# Designing a minibinder against a halobacterial Hsp20

The target is an Hsp20/alpha crystallin family protein from Halobacteria.

Target sequence: MEMPRQLRSAADRQEDVTITTRESDEGSEIIVDFGPGVEATLDRVGETAIVVAGDRQLEFDVPEDAREVTTNDGILIIKG

Starting binder: SRRRRRRRRALINIARPLFRQIVLLKRLIKELVAAGIIGEGSPEYRRIEREIEALERQLEAVKAAVEAQ

Folding the sequences together gives this model.
């Protein structure tokens, strides 16, 4: 599963944004933490995810091979 | 098609500010209640709730339009 460009750009621009990727026999995971005290809220419109985190808003195209896009305790999780 | 893709993008551009406003208003109402500035069920609280509900209806209509593409 390929990292959406908009997520990579957010992490590159913001020192508090951390992306962790995991690969396993069950698939891949992208985990995005937007920093201390910042909780992401997610909605999905068609194949586009819209995320509000703090004063920030971003959107990204959900990868076609993603099985799940969700938040857990304000952390964005994409599973492939 | 190029026309369908352009229409989807326009709809997403409409949805984006709606979702942002919903999130901000929900956060605001929680903060105002926690600070004791407004009470749950007060006229001010209910006015913000009605605005959130109106925005949520608009957002759902946009999502439905995207799905109809």
């Amino acid at each position: 599963m390929e990292m959406p460009r908009q997520l990579r750009s957010a992490a590159d621009r913001q020192e508090d944004v951390t992306i962790t990727t995991r690969e396993s026999d069950e698939g891949s995971e992208i985990i995005v933490d937007f920093g201390p005290g910042v909780e992401a809220t997610l909605d999905r419109v068609g194949e586009t995810a819209i995320v509000v985190a703090g004063d920030r808003q971003l959107e990204f195209d959900v990868p076609e091979d993603a099985r799940e896009v969700t938040t857990n305790d304000g952390i964005l999780i994409i599973k492939g | 098609s190029r026309r369908r893709r352009r229409r989807r993008r326009a709809l997403i551009n409409i949805a984006r500010p709606l979702f942002r406003q919903i999130v901000l208003l929900k956060r605001l109402i929680k903060e105002l209640v926690a600070a004791g500035i407004i009470g749950e069920g007060s006229p001010e609280y209910r006015r913000i709730e009605r605005e959130i509900e109106a925005l949520e209806r608009q957002l759902e209509a946009v999502k439905a339009a995207v799905e109809a593409q």

All structures and effects described here are computed predictions, untested by experiment.

## Step 1: I12M/A15D/L59F

I12M/A15D/L59F is predicted to be harmful, so the starting binder remains the baseline, the best design so far. The binder shifts position: M12 loses isoleucine's contact with target T48, D15 trades contact with target V45 for a hydrogen bond to target Q57, and F59 meets target V45 and T48. Aspartate may suit the nonpolar V45 poorly, but no replacement is isolated.

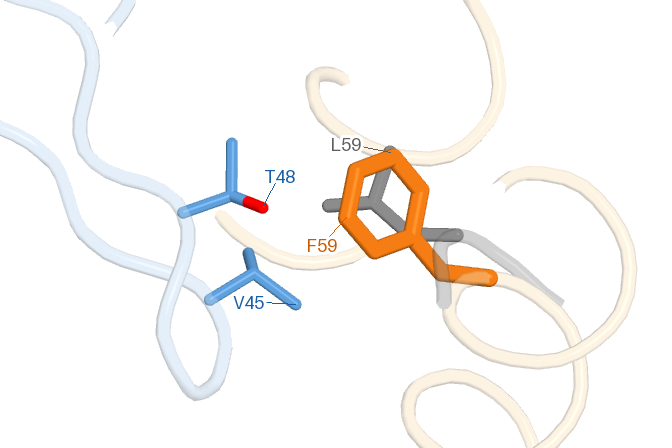
L59F near target V45 and T48, with the old binder laid onto the new pose (old side chain gray, new orange, target residues blue). Dashes in these pictures mark polar contacts in a single prediction; a bond that most other predictions lack is treated as absent in the text.

## Step 2: A15F/F19Y

A15F/F19Y is predicted to be very harmful, and the binder can no longer be placed reliably. In the baseline, binder A15 touches target V45, while binder F19 lies across target strand residues T41, L42, D43, I50 and V52. Extra bulk at 15 or a hydroxyl at 19 may disrupt this close fit.

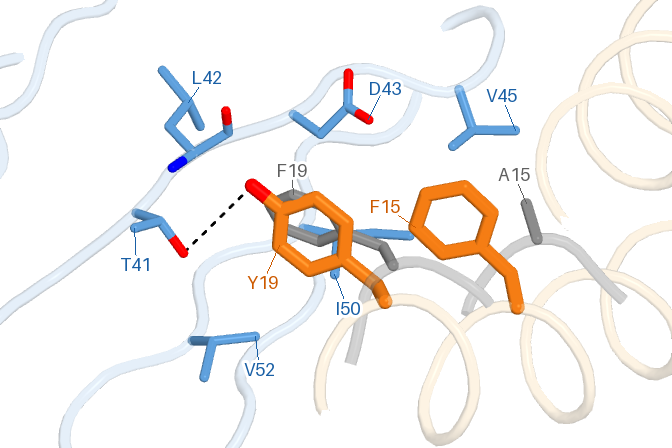
A15F/F19Y with target T41, L42, D43, V45, I50 and V52.

## Step 3: V66I/E67I

On helix 2, V66I/E67I is predicted to be strongly harmful, leaving the binding geometry uncertain. Binder V66 originally rests against target V45, and binder E67 grazes target G46. A longer side chain at 66 might crowd the valine, or losing the charge at 67 might matter.

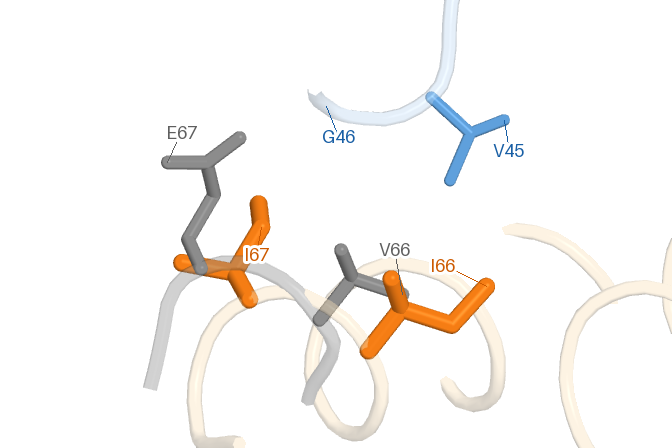
V66I/E67I beside target V45 and G46.

## Step 4: F19E/R27Y

The prediction for F19E/R27Y is severely harmful, with no dependable complex. Binder R27 only brushes target G54, whereas binder F19 covers a largely nonpolar patch. Glutamate there would plausibly be costly to bury and repel target D43, although Y27 may contribute.

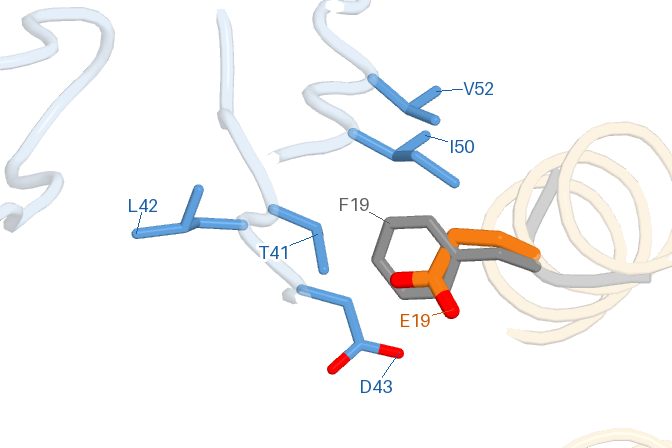
F19E with target T41, L42, D43, I50 and V52.

## Step 5: R16L/F19H/K63W

Together, R16L/F19H/K63W are predicted to be very harmful. They remove the charges behind two salt bridges, binder R16 to target E59 and binder K63 to target D43, and make the ring at 19 smaller and more polar. With no reliable placement, these effects cannot be separated.

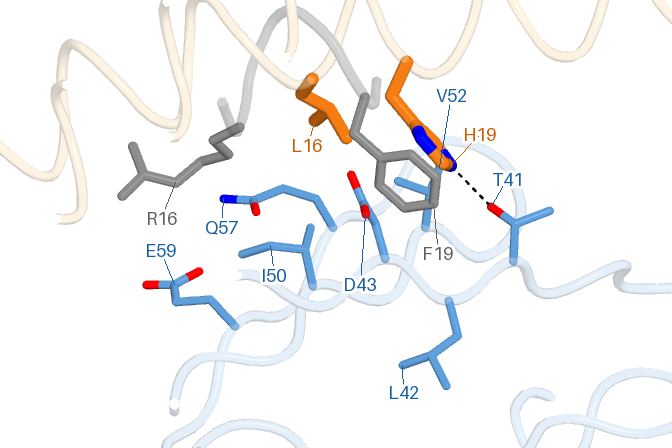
R16L/F19H with target residues including I50, V52, Q57 and E59.

## Step 6: R16N

R16N alone is predicted to be harmful. Binder N16 keeps the backbone hydrogen bond to target Q57, touches target I50, and adds hydrogen bonds to target Q57 and E59. These may not repay the lost salt bridge and the cost of stripping water from a polar amide.

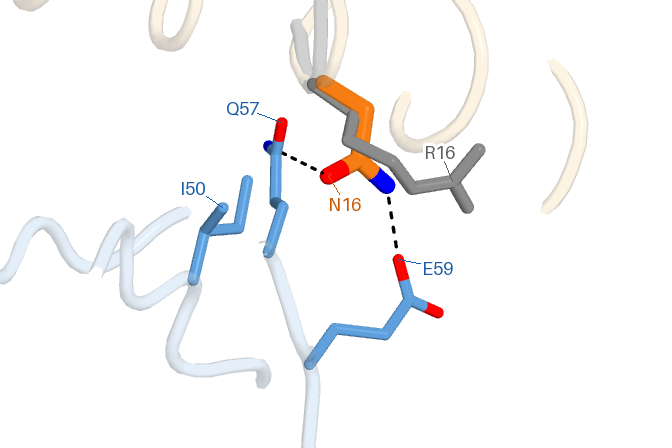
R16N near target I50, Q57 and E59.

## Step 7: A15S/K63F/E67Q

A15S/K63F/E67Q is predicted to be highly harmful and yields no convincing arrangement. Binder K63 suits its site by offering a charge to target D43 and a hydrocarbon stem to target V45. Phenylalanine cannot supply that charge, though the more polar S15 or neutral Q67 could share responsibility.

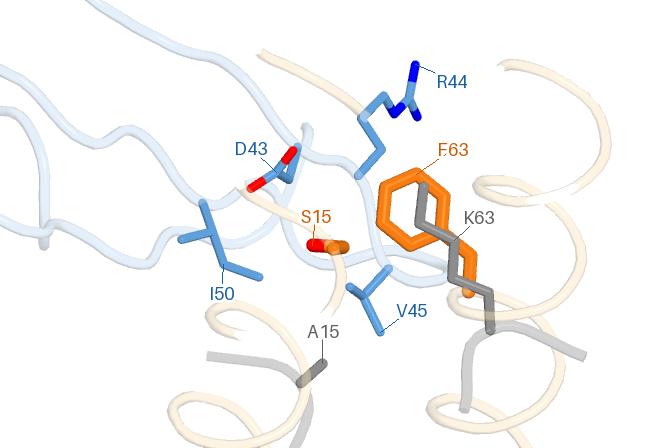
A15S/K63F with target D43, R44, V45 and I50.

## Step 8: F19W/L59Y/K63L

A strongly harmful effect is predicted for F19W/L59Y/K63L. All three binder positions adjoin target D43 in the baseline. Enlarging two side chains while removing the salt bridge may crowd this strand, but the new complex is too uncertain to confirm it.

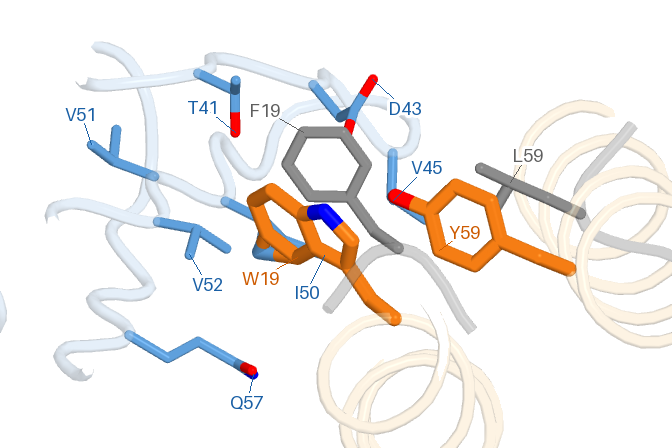
F19W/L59Y with target residues including D43, V45, I50 and V52.

## Step 9: A15S/F19L/R27K

Although chemically mild, A15S/F19L/R27K is predicted to be very harmful, with no well-defined docking. Leucine keeps binder position 19 nonpolar but lacks the flat ring that spans target T41, I50 and V52. Shape may therefore matter, though the accompanying replacements cloud the inference.

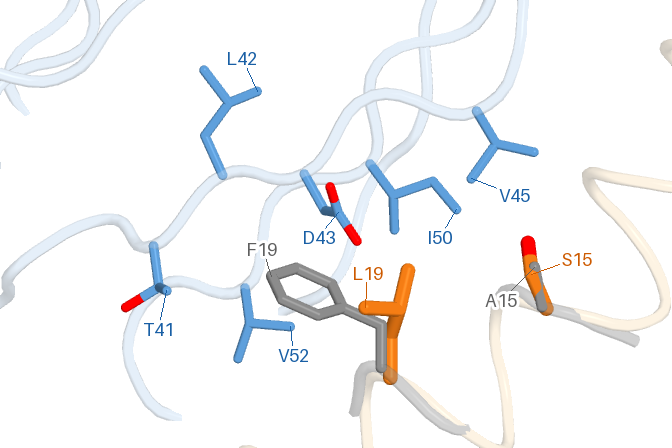
A15S/F19L laid onto the earlier pose, with target T41, L42, D43, V45, I50 and V52.

## Step 10: R20L/A35R/A61I

R20L/A35R/A61I is predicted to be harmless but brings no gain, so it is not kept. Binder L20 loses arginine's hydrogen bond to the target D55 backbone and only skims target V52 and Q57, suggesting that this bond is dispensable. Binder positions 35 and 61 make no lasting target contact.

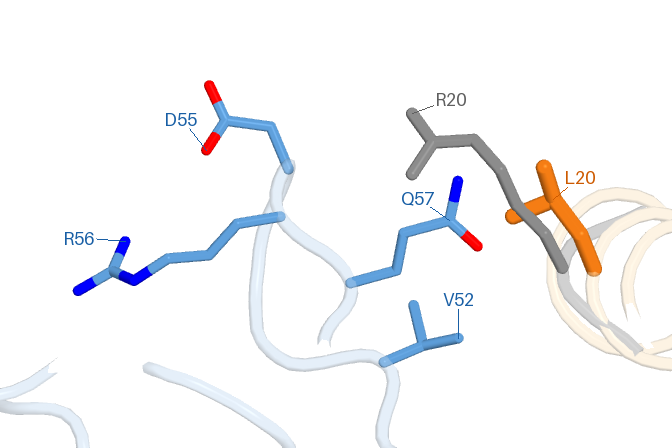
R20L near target V52, D55, R56 and Q57.

## Step 11: A15E/K63F

A15E/K63F is predicted to be severely harmful, leaving the binder's position unresolved. It puts a negative charge beside nonpolar target V45 and removes the positive partner of target D43. Either could explain the loss.

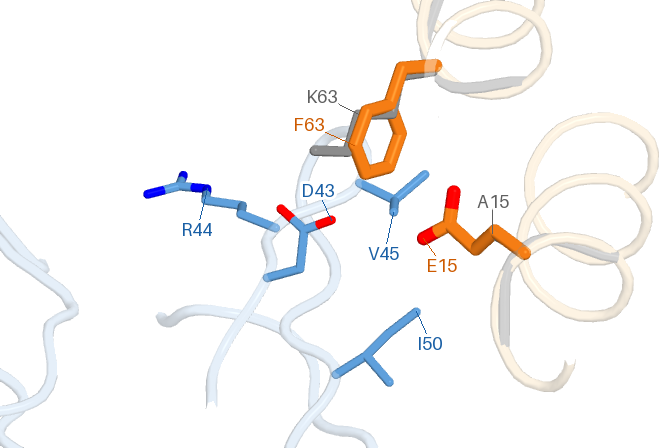
A15E/K63F laid onto the earlier pose, with target D43, R44, V45 and I50.

## Step 12: V23L

By itself, V23L is predicted to be very harmful. Binder V23 nestles against target T41 and V52, whereas the leucine variant has no trustworthy placement. Both side chains are nonpolar, so leucine's extra length or different branching is the likely problem.

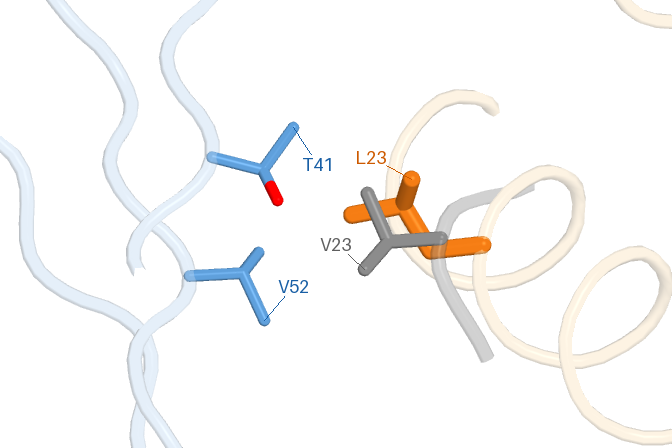
V23L beside target T41 and V52.

## Step 13: R16A

R16A is predicted to be helpful and becomes the new baseline. Binder A16 gives up arginine's contacts with target Q57 and E59 and settles against target I50. Asparagine also reaches I50 in step 6 yet fares poorly, so the advantage probably lies in meeting it with a small, nonpolar group.

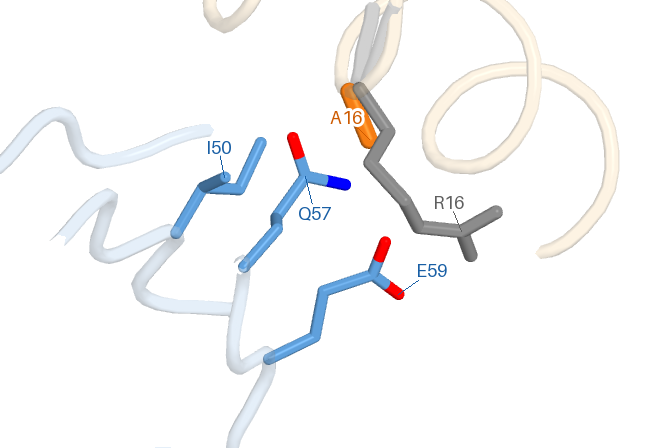
R16A near target I50, Q57 and E59.

## Step 14: I29R

Added to the R16A baseline, I29R is predicted to be neutral and is not retained. Neither side chain consistently reaches the target. Binder R20 loses its packing against target Q57, at no evident cost.

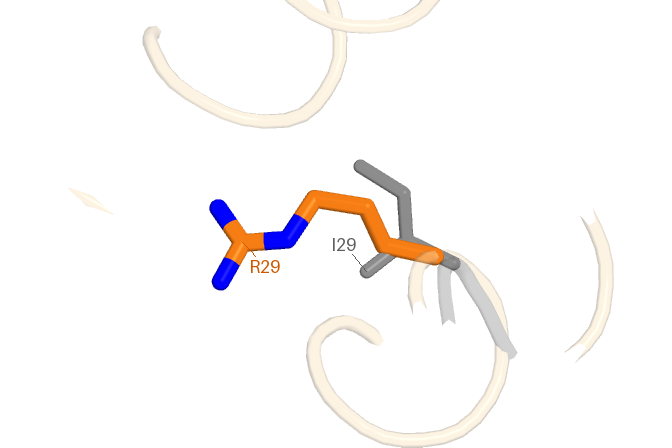
I29R, with no target residue close enough to draw.

## Step 15: R20W/L59Y

The pair R20W/L59Y is predicted to be helpful, and both join the baseline. Binder W20 exchanges a hydrogen bond to the target D55 backbone for broad contact with target V52, D55, R56 and Q57, a surface that seems to suit a large, flat ring. Where binder L59 scarcely reaches target D43, Y59 hydrogen-bonds to it and also contacts target V45.

Binder A16 gains a backbone hydrogen bond to target Q57 and contact with target E59, while binder A15 leaves target V45. Neither replacement can be credited alone.

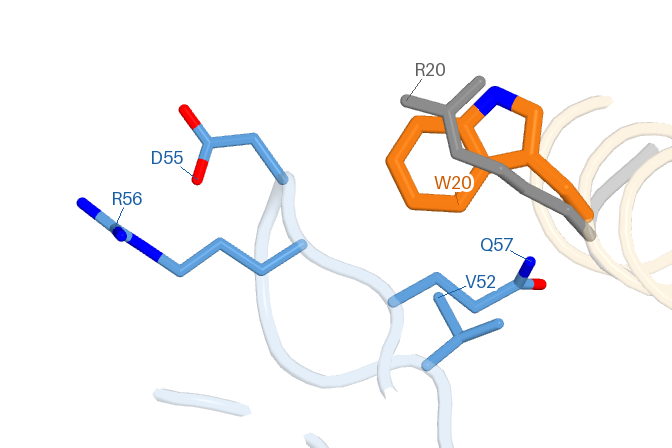
R20W with target V52, D55, R56 and Q57.

## Step 16: A54G

A54G is predicted to be harmless, without improving on the baseline, which stands. Binder position 54 stays clear of the target. Binder R27 gains polar contacts with target E39 and T41, but these bring no net benefit.

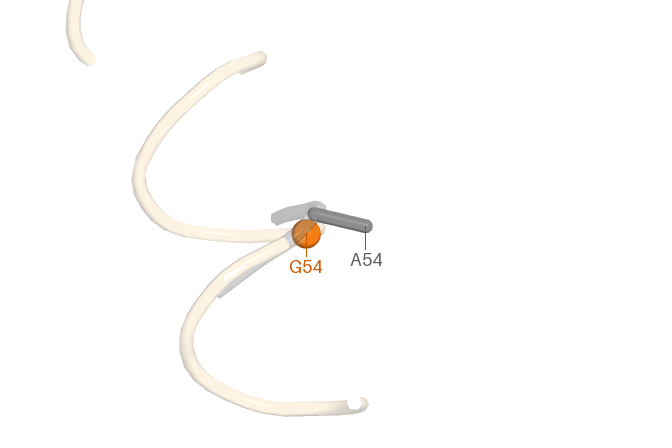
A54G, with no target residue near enough to show.

## Step 17: R8L/P17D/Y59D

R8L/P17D/Y59D is predicted to be helpful, and all three are kept. Binder L8 loses arginine's salt bridge to target E47, and binder D17 loses proline's glancing contact with target Q57. Binder D59 gives up tyrosine's interactions and places a like charge near target D43.

Elsewhere, binder R9 gains a salt bridge to target E59 and binder A15 returns to target V45, while binder I12, A16 and V23 lose some packing. These contacts do not readily explain the gain. Removing proline may regularize helix 1, but that replacement is not tested separately.

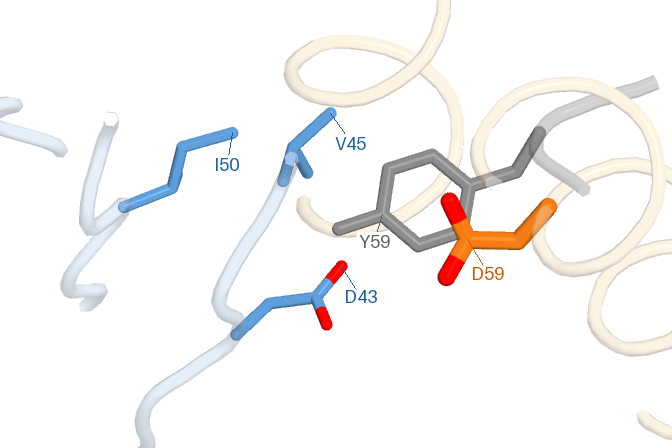
Y59D near target D43, V45 and I50.

## The resulting design

The best design carries R8L/R16A/P17D/R20W/L59D. It is predicted to be far better than the start, with a confidently modelled interface.

Final binder: SRRRRRRLRALINIAADLFWQIVLLKRLIKELVAAGIIGEGSPEYRRIEREIEALERQDEAVKAAVEAQ

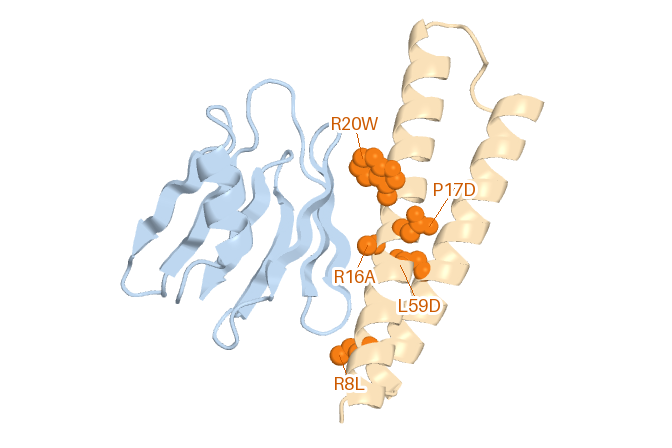
The final complex, with the target pale blue, the binder pale orange and side chains that differ from the start as orange spheres.

## What this target wants

The predictions favor close nonpolar packing against the target's strands. Binder F19 sits centrally, over target T41, L42, D43, I50 and V52. Every variant replacing it fares much worse, although each also carries other replacements. Compact binder residues surround it: A15 against target V45, A16 against target I50 and V23 against target V52. Single replacements give the clearest evidence, favoring alanine over arginine or asparagine at 16 and valine over leucine at 23.

Binder position 20 accommodates a large aromatic ring beside target D55, R56 and Q57. The favored designs also retain binder I12 against target T48, binder V66 against target V45, and binder K63 paired with target D43. Binder position 59 appears more tolerant, with no proof that aspartate itself helps.

The predictions argue against lengthening binder V23 and, less conclusively, against bulky or polar residues at 15, replacing F19, or removing the positive charge at 63.